Mutating a minibinder against a halobacterial DUF2240 protein

The target is a DUF2240 family protein from Halobacteria, possibly a single domain of it.

Target sequence: MLSADELAGVVDLFGALSRPELSEALSELAYRRGEDPPEEIVEDAVAAFALVGFVDDGHRLFAPGPAAFPTLPEGAEDLPHILDQQPRSVDRAAVAEAAADRLRTEAACAATLGATDRAERLVDISYDLETWAALDLSGVRSRLDATLDGTN

Starting binder sequence: MFEELREVHNLLMQINKYNPDSADSLKRVYNYAKSLVKEAKEDPSKREEVVKELEEIIKDLKELLEILKASH

Backbone model:
Amino acid sequence: MLSADELAGVVDLFGALSRPELSEALSELAYRRGEDPPEEIVEDAVAAFALVGFVDDGHRLFAPGPAAFPTLPEGAEDLPHILDQQPRSVDRAAVAEAAADRLRTEAACAATLGATDRAERLVDISYDLETWAALDLSGVRSRLDATLDGTN
Amino acid sequence: MFEELREVHNLLMQINKYNPDSADSLKRVYNYAKSLVKEAKEDPSKREEVVKELEEIIKDLKELLEILKASH
Repeated sequence: MLSADELAGVVDLFGALSRPELSEALSELAYRRGEDPPEEIVEDAVAAFALVGFVDDGHRLFAPGPAAFPTLPEGAEDLPHILDQQPRSVDRAAVAEAAADRLRTEAACAATLGATDRAERLVDISYDLETWAALDLSGVRSRLDATLDGTN
Repeated sequence: MFEELREVHNLLMQINKYNPDSADSLKRVYNYAKSLVKEAKEDPSKREEVVKELEEIIKDLKELLEILKASH
């Protein structure tokens, strides 16, 4: 079963993938490993900010996110040749802005819901994102800190 | 209460267009807002408190939406 870091590793091989392309890559990797295709691993990785969705030229793509240490799973190195798919050039600033916008959205939701466990993870992700990109997310953390202190 | 809930829903739909990967989180916020309205319908003494909380949700969602629009 692939980890979120391994999923990010697969995506990193291509720079970015659409959801159908990612599904195809995961199915091929599972076939080559003699395994069943994974379920919900993409959704879990997105929820954890190991993958970040963004829009490029009207297409919705996923790239490795700030919470991932992309790790290439066994058997994945040949996937670009097997699938005959060229890696994409990725606008890292666009990915970072999408991650930041999504982090702001998730923080507002966590605050409304009083979701302290989620708020703690979002604080950690905010630091990862600042390390990953030149952003100042202190305002987001102030909102999350208020949620953690029980002031909503 | 119903006007406020409709406003929450409209704002959440607009935010979802900017951040479709947060759709589950946004849906949970909507379900929470619906639960507040249900609570006030079952216990009318809570109506004022529920309207105030819905108005705070609306304020927060409007602020978020403005930030999202400015970055696009």

Every structure and effect described here comes from a computed prediction of the interface, not from measurement.

1. Q: Binder Ser25 hydrogen-bonds to target Glu106 and touches Cys109, while binder Leu68 rests against target Asp101. Does S25M+L68Y make predicted binding better or worse? A: Much worse, most likely, so the starting design remains the parent sequence. Met25 spreads across target Glu106, Cys109, Ala110 and Arg118, and Tyr68 bonds to target Thr105 and the Asp101 backbone. However, binder positions 25 and 71 lose their hydrogen bonds to target carboxylates, which may outweigh the added contact.

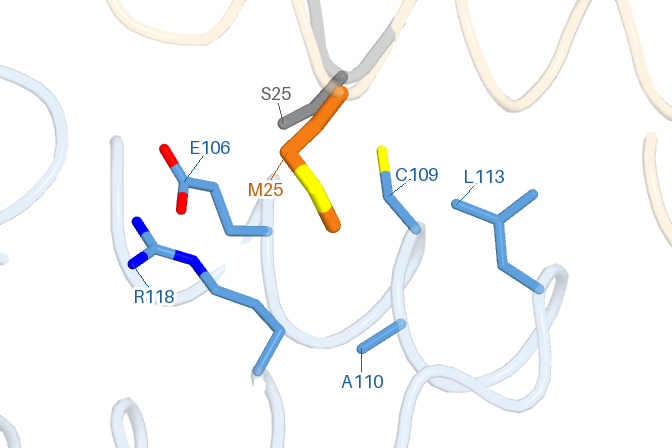
S25M, with the old side chain in gray, the new one in orange, and target Glu106, Cys109, Ala110, Leu113 and Arg118 in blue. Each close-up shows one of several predicted models, with close polar atoms joined by dashes; the description keeps to bonds found in a majority of the models.

2. Q: Asn19, in the binder's loop, hydrogen-bonds to target Thr105 and the Arg102 backbone. Binder Arg28 touches target Leu113, while binder Glu53 and Glu56 make no lasting target contact. Is N19Q+R28M+E53I+E56Q better, worse or a tie? A: Better, by prediction, and it becomes the parent sequence. Gln19 keeps the same neighbors without the hydrogen bonds, and Met28 stays against target Leu113. Methionine plausibly suits that greasy partner better than arginine does, but no mutation can be credited alone.

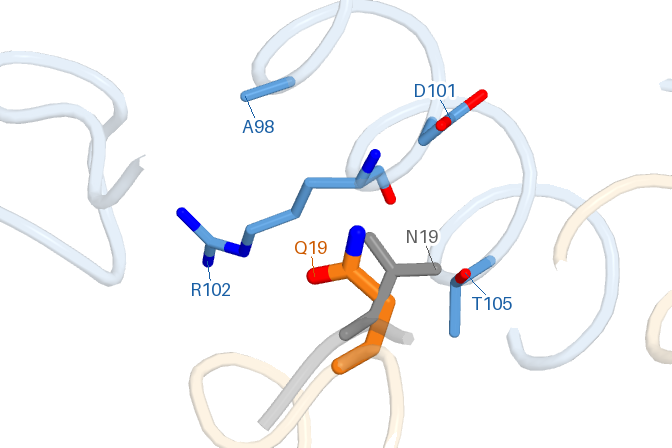
N19Q beside target Ala98, Asp101, Arg102 and Thr105.

3. Q: Binder Asn31 has no steady target partner, and Ser71, ending helix 3, hydrogen-bonds to target Asp101. Does N31D+S71H push predicted affinity up or down? A: Up, and both mutations carry forward. Asp31 stays out of contact, while His71 keeps the bond and settles against target Glu97 and Asp101. A larger polar ring may fit this acidic patch better, though Asp31 could also contribute.

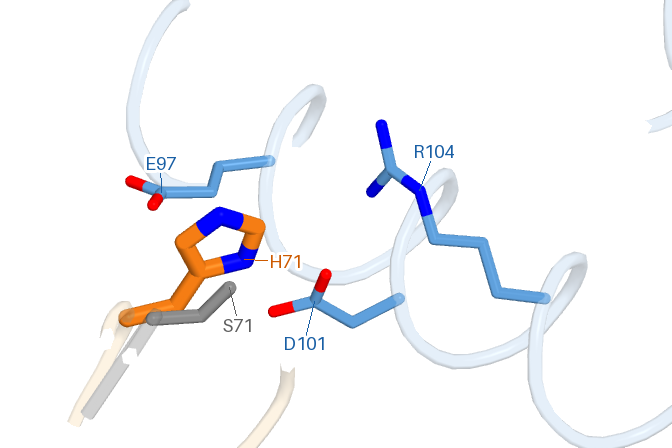
S71H beside target Glu97, Asp101 and Arg104.

4. Q: Binder Lys38 in helix 2 and Lys52 in helix 3 make no sustained target contact. Does modelled binding get better or worse with K38E+K52R? A: Better, most likely, making this variant the parent sequence. Neither new residue engages the target, and binder Pro20 eases away from target Arg60. The contacts do not explain the gain.

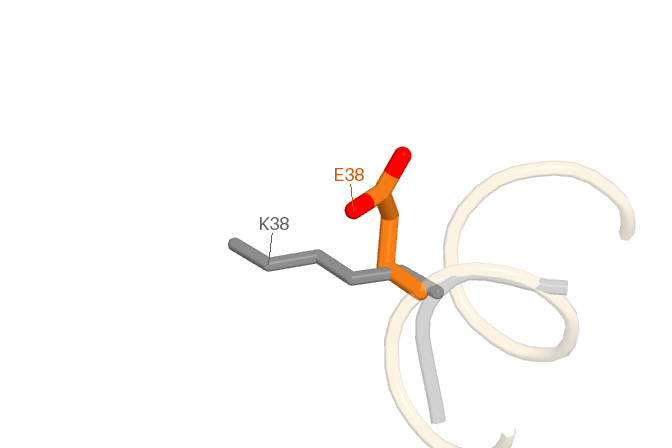
K38E, with no target residue near enough to draw.

5. Q: In the binder's loop, Pro20 grazes target Arg60 and Ser22 hydrogen-bonds to target Glu106. Would you tag P20G+S22N better, worse or tied? A: Far worse, in the prediction. Gly20 finds no partner. Asn22 keeps the bond and adds one to the target's Arg102 backbone, but binder Gln19 leaves target Thr105 and binder Leu26 leaves target Cys109. A floppier loop carrying a larger side chain may unsettle its neighbors.

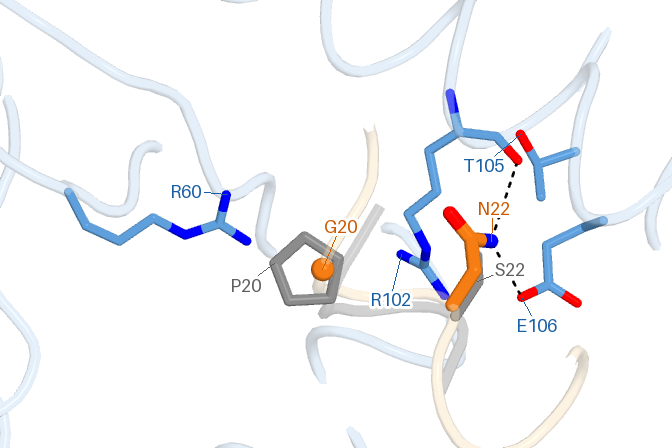
P20G+S22N with target Arg60, Arg102, Thr105 and Glu106.

6. Q: Binder Gln19 lies against target Arg102 and Thr105, and binder Ser22 bonds to target Glu106. Which way does Q19N+S22G move expected affinity? A: Down. Asn19 holds only target Arg102, and Gly22 has no hydroxyl to offer. Despite gains at binder Pro20, Asp21 and Leu26, binder Ser25 loses its bond to target Glu106 and binder His71 releases target Asp101. Those lost bonds probably matter more.

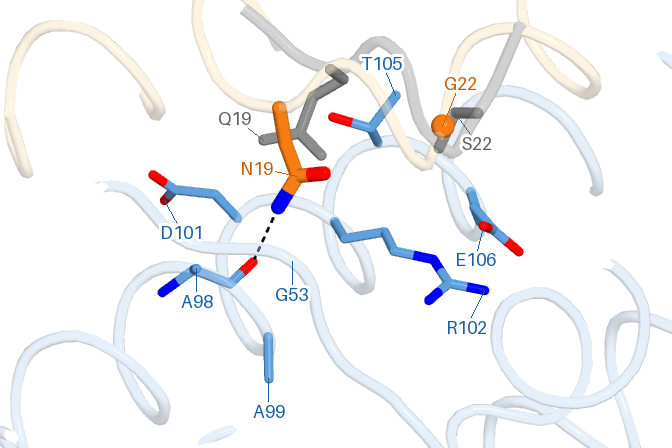
Q19N+S22G near target Asp101, Arg102, Thr105 and Glu106.

7. Q: Val29, in binder helix 2, nestles among target Cys109, Thr112 and Leu113. In the parent sequence, binder Asp60 forms a salt bridge with target Arg143. Is predicted binding better or worse with V29W+D60W? A: Much worse, most likely. Trp29 reaches target Ala108 and bonds to Thr112, while Trp60 trades the salt bridge for contact with that threonine. Binder Ser25, Leu26 and Met28 all lose interactions, suggesting that the added bulk displaces helix 2.

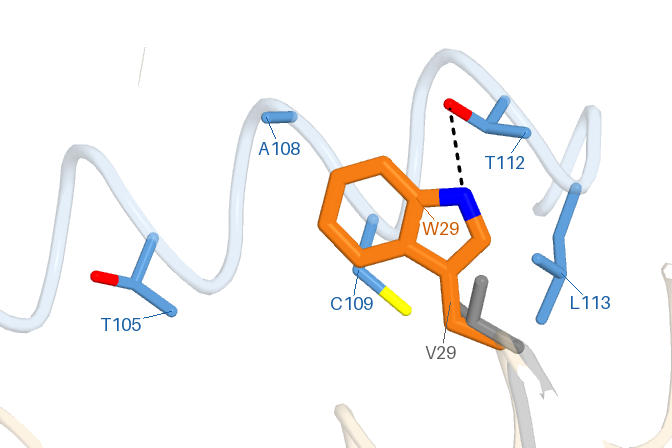
V29W among target Thr105, Ala108, Cys109, Thr112 and Leu113.

8. Q: Binder Ser22 bonds to target Glu106, and binder Val29 meets target Cys109, Thr112 and Leu113. Better, worse or a tie for S22Q+V29W? A: Far worse, as computed. The binder cannot be placed reliably, so its new contacts are unknown. Crowding by tryptophan would fit both this variant and the previous one, but neither isolates it.

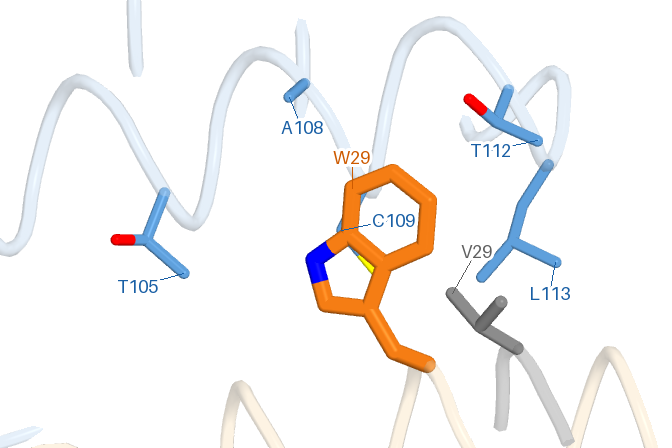
V29W with target Thr105, Ala108, Cys109, Thr112 and Leu113.

9. Q: Binder Gln19 touches target Arg102 and Thr105, and binder Asp60 pairs with target Arg143. Does Q19F+D60S send modelled affinity up or down? A: Sharply down. Phe19 lies against target Asp101 and Arg102, and binder Ser22 gains a bond to that arginine. Ser60 only brushes target Ala108 and Arg143. A short, neutral serine cannot form the salt bridge, a likely part of the cost.

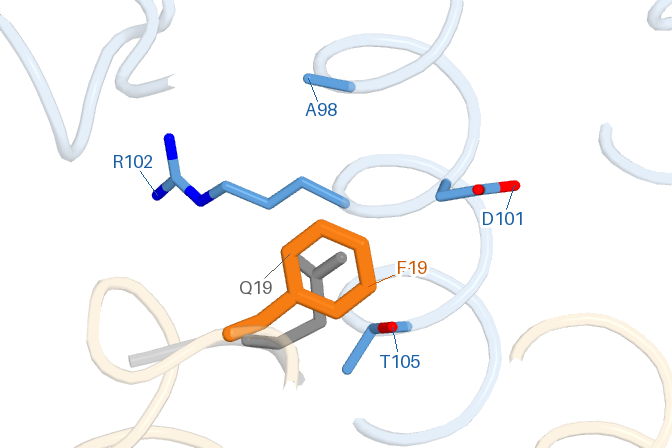
Q19F beside target Ala98, Asp101, Arg102 and Thr105.

10. Q: Binder Tyr32 covers target Thr112 and Leu113, and binder Asp60 holds target Arg143. Which tag fits Y32T+D60Y: better, worse or tie? A: Worse, by a wide predicted margin. Thr32 scarcely reaches target Leu113, and Tyr60 leans on target Arg143 without an opposing charge. Losing the aromatic cover, the salt bridge or both could explain the drop.

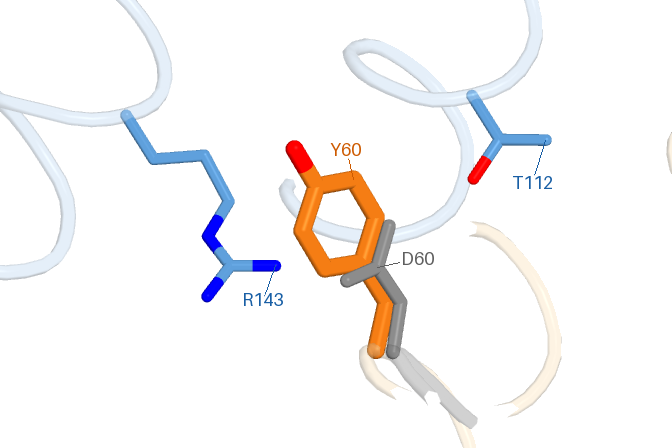
D60Y with target Thr112 and Arg143.

11. Q: Binder Asp21 forms a salt bridge with target Arg60 and touches Val46 and Arg102. Flanking it, Pro20 skims target Arg60 and Ser22 bonds to target Glu106, while binder Leu68 meets target Asp101. Does P20E+D21I+S22F+L68F improve or worsen predicted binding? A: It most likely worsens it greatly. No dependable arrangement of the complex emerges. Greasy loop residues would leave charged target groups without partners, although the other mutations may share the blame.

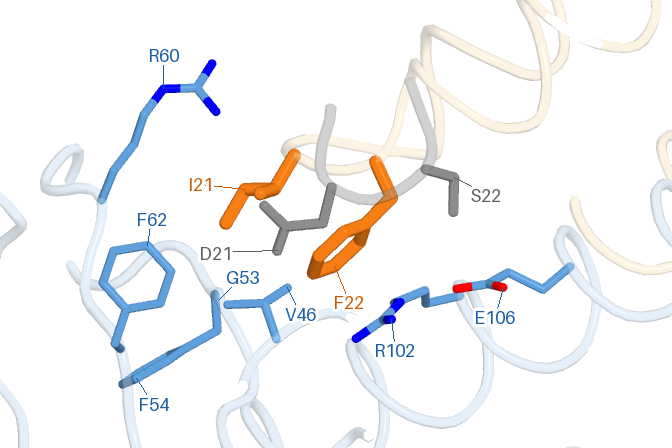
D21I+S22F near target Val46, Arg60, Phe62, Arg102 and Glu106.

12. Q: Binder Val29 sits against target Cys109, Thr112 and Leu113, and binder His71 now hydrogen-bonds to target Glu97 and Asp101. Is V29N+H71Y better, worse or level? A: Much worse, the prediction says. Asn29 loses target Leu113, and Tyr71 touches target Glu97 but makes neither bond. Binder Asp21, Ser25 and Leu26 also shed interactions. Asparagine is probably too polar for its patch, and tyrosine may be too long to bond as histidine does.

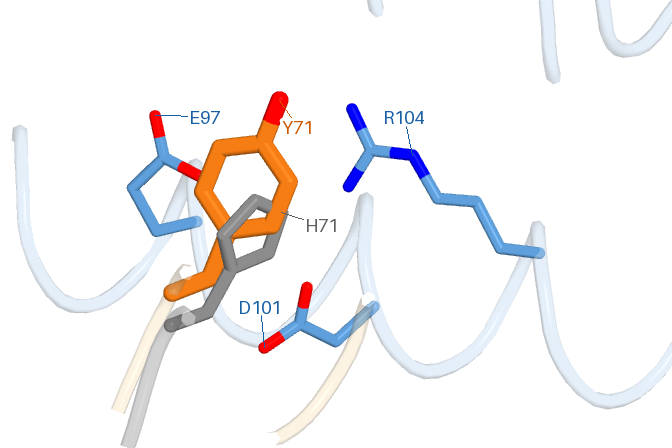
H71Y beside target Glu97, Asp101 and Arg104.

13. Q: On binder helix 3, Asp60 pairs with target Arg143, and Leu64 rests on target Arg104 and Thr105. Does D60N+L64Y raise or lower computed affinity? A: It lowers it steeply. Asn60 loses touch with the target, while Tyr64 bonds to target Thr105 and reaches Ala108. Binder Tyr32, Leu68 and His71 each give up an interaction, perhaps to accommodate the ring. Asparagine is close to aspartate in size, so its lost contact hints that charge matters here.

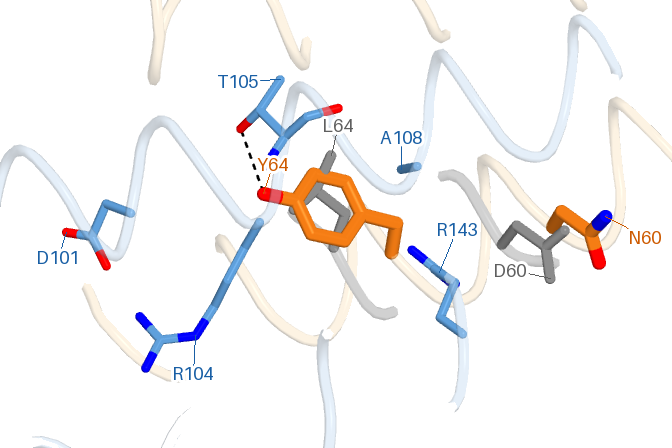
D60N+L64Y with target Asp101, Arg104, Thr105, Ala108 and Arg143.

14. Q: Binder Gln19 contacts target Arg102 and Thr105, and binder Leu64 contacts target Arg104 and Thr105. Should we expect better or worse binding from Q19F+L64N? A: Far worse, most likely. Phe19 again meets target Asp101 and Arg102. Asn64 bonds to target Thr105 but leaves Arg104, and binder Ser25 and Leu26 lose interactions. A hydrogen bond may be a poor substitute for leucine's nonpolar fit, though Phe19 could also be responsible.

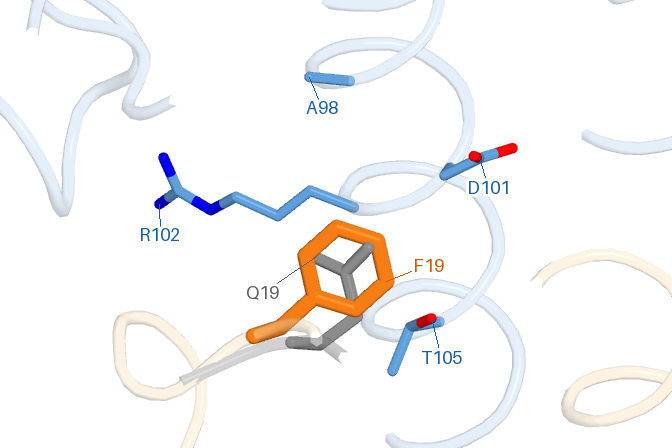
Q19F with target Ala98, Asp101, Arg102 and Thr105.

15. Q: Binder Ile15 just reaches target Thr105. Along binder helix 3, Ile57 meets target Thr112, Leu64 meets target Arg104 and Thr105, and Leu68 meets target Asp101. Does I15Q+I57L+L64M+L68T push predicted affinity up or down? A: A long way down. The binder's placement is too uncertain for contacts to explain why. Making positions 15 and 68 polar might weaken its helical core or its binding face.

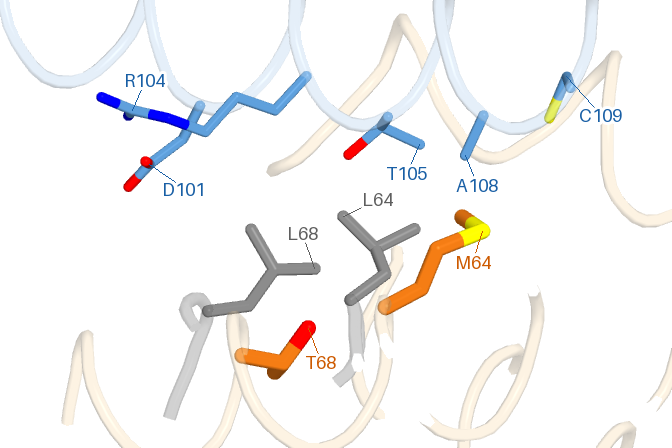
L64M+L68T laid onto the parent sequence's pose, with target Asp101, Arg104, Thr105, Ala108 and Cys109.

16. Q: Binder Leu26 presses on target Cys109, and binder Ile67 lightly brushes target Asp101 and Arg104. How would you tag L26P+I67K: better, worse or tie? A: Far worse, as modelled. Pro26 still touches target Cys109 and Lys67 grazes target Arg104, but binder Ser25 loses its bond to target Glu106. Proline may distort the start of helix 2, and lysine may be repelled by the nearby arginine.

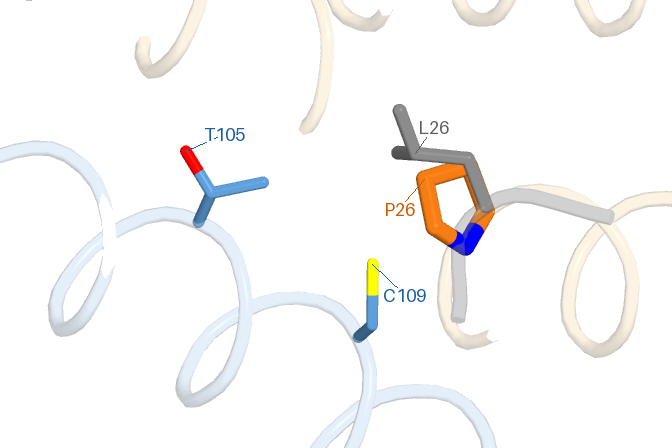
L26P beside target Thr105 and Cys109.

The best design overall is variant 4, carrying N19Q+R28M+N31D+K38E+K52R+E53I+E56Q+S71H. It is predicted to be far better than the start, and its interface is modelled with confidence.

Final binder sequence: MFEELREVHNLLMQINKYQPDSADSLKMVYDYAKSLVEEAKEDPSKREEVVRILEQIIKDLKELLEILKAHH

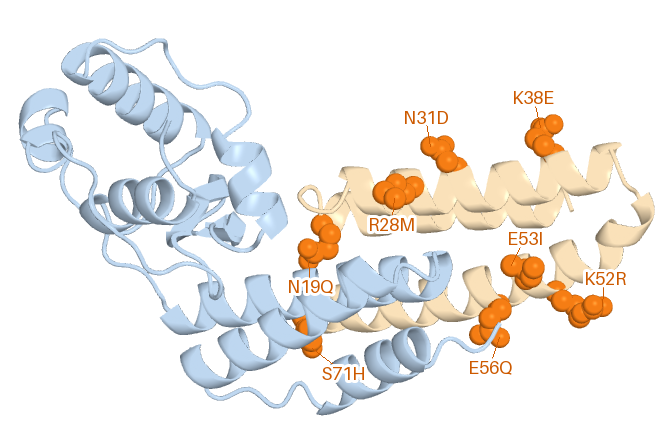
The final complex, with the target in pale blue, the binder in pale orange and side chains that differ from the start as orange spheres.

So what does this target want? The predictions favor a nonpolar binder face edged with polar anchors. Binder Leu26, Met28, Val29, Tyr32 and Ile57 cover the target's Cys109, Thr112 and Leu113 patch, with a compact side chain apparently preferred at 29 and a broad ring at 32. Binder Leu64 and Leu68 extend that face over target Asp101, Arg104 and Thr105, with binder Gln19 resting alongside on target Arg102 and Thr105.

Around the edge, they favor acids at binder positions 21 and 60, facing target Arg60 and Arg143 respectively. Small hydroxyl side chains at binder positions 22 and 25 suit target Glu106, and histidine at 71 bridges target Glu97 and Asp101. Positions outside the interface are worth exploring too, as K38E+K52R shows.

The predictions argue against removing those acids, replacing either serine, putting bulky rings or polar residues at binder positions 29, 64 and 68, or introducing phenylalanine at 19 or proline at 26. Because every variant combines mutations, these preferences remain inferences. The recurring pattern is that new contacts do not appear to make up for losing established bonds to the target's charged side chains.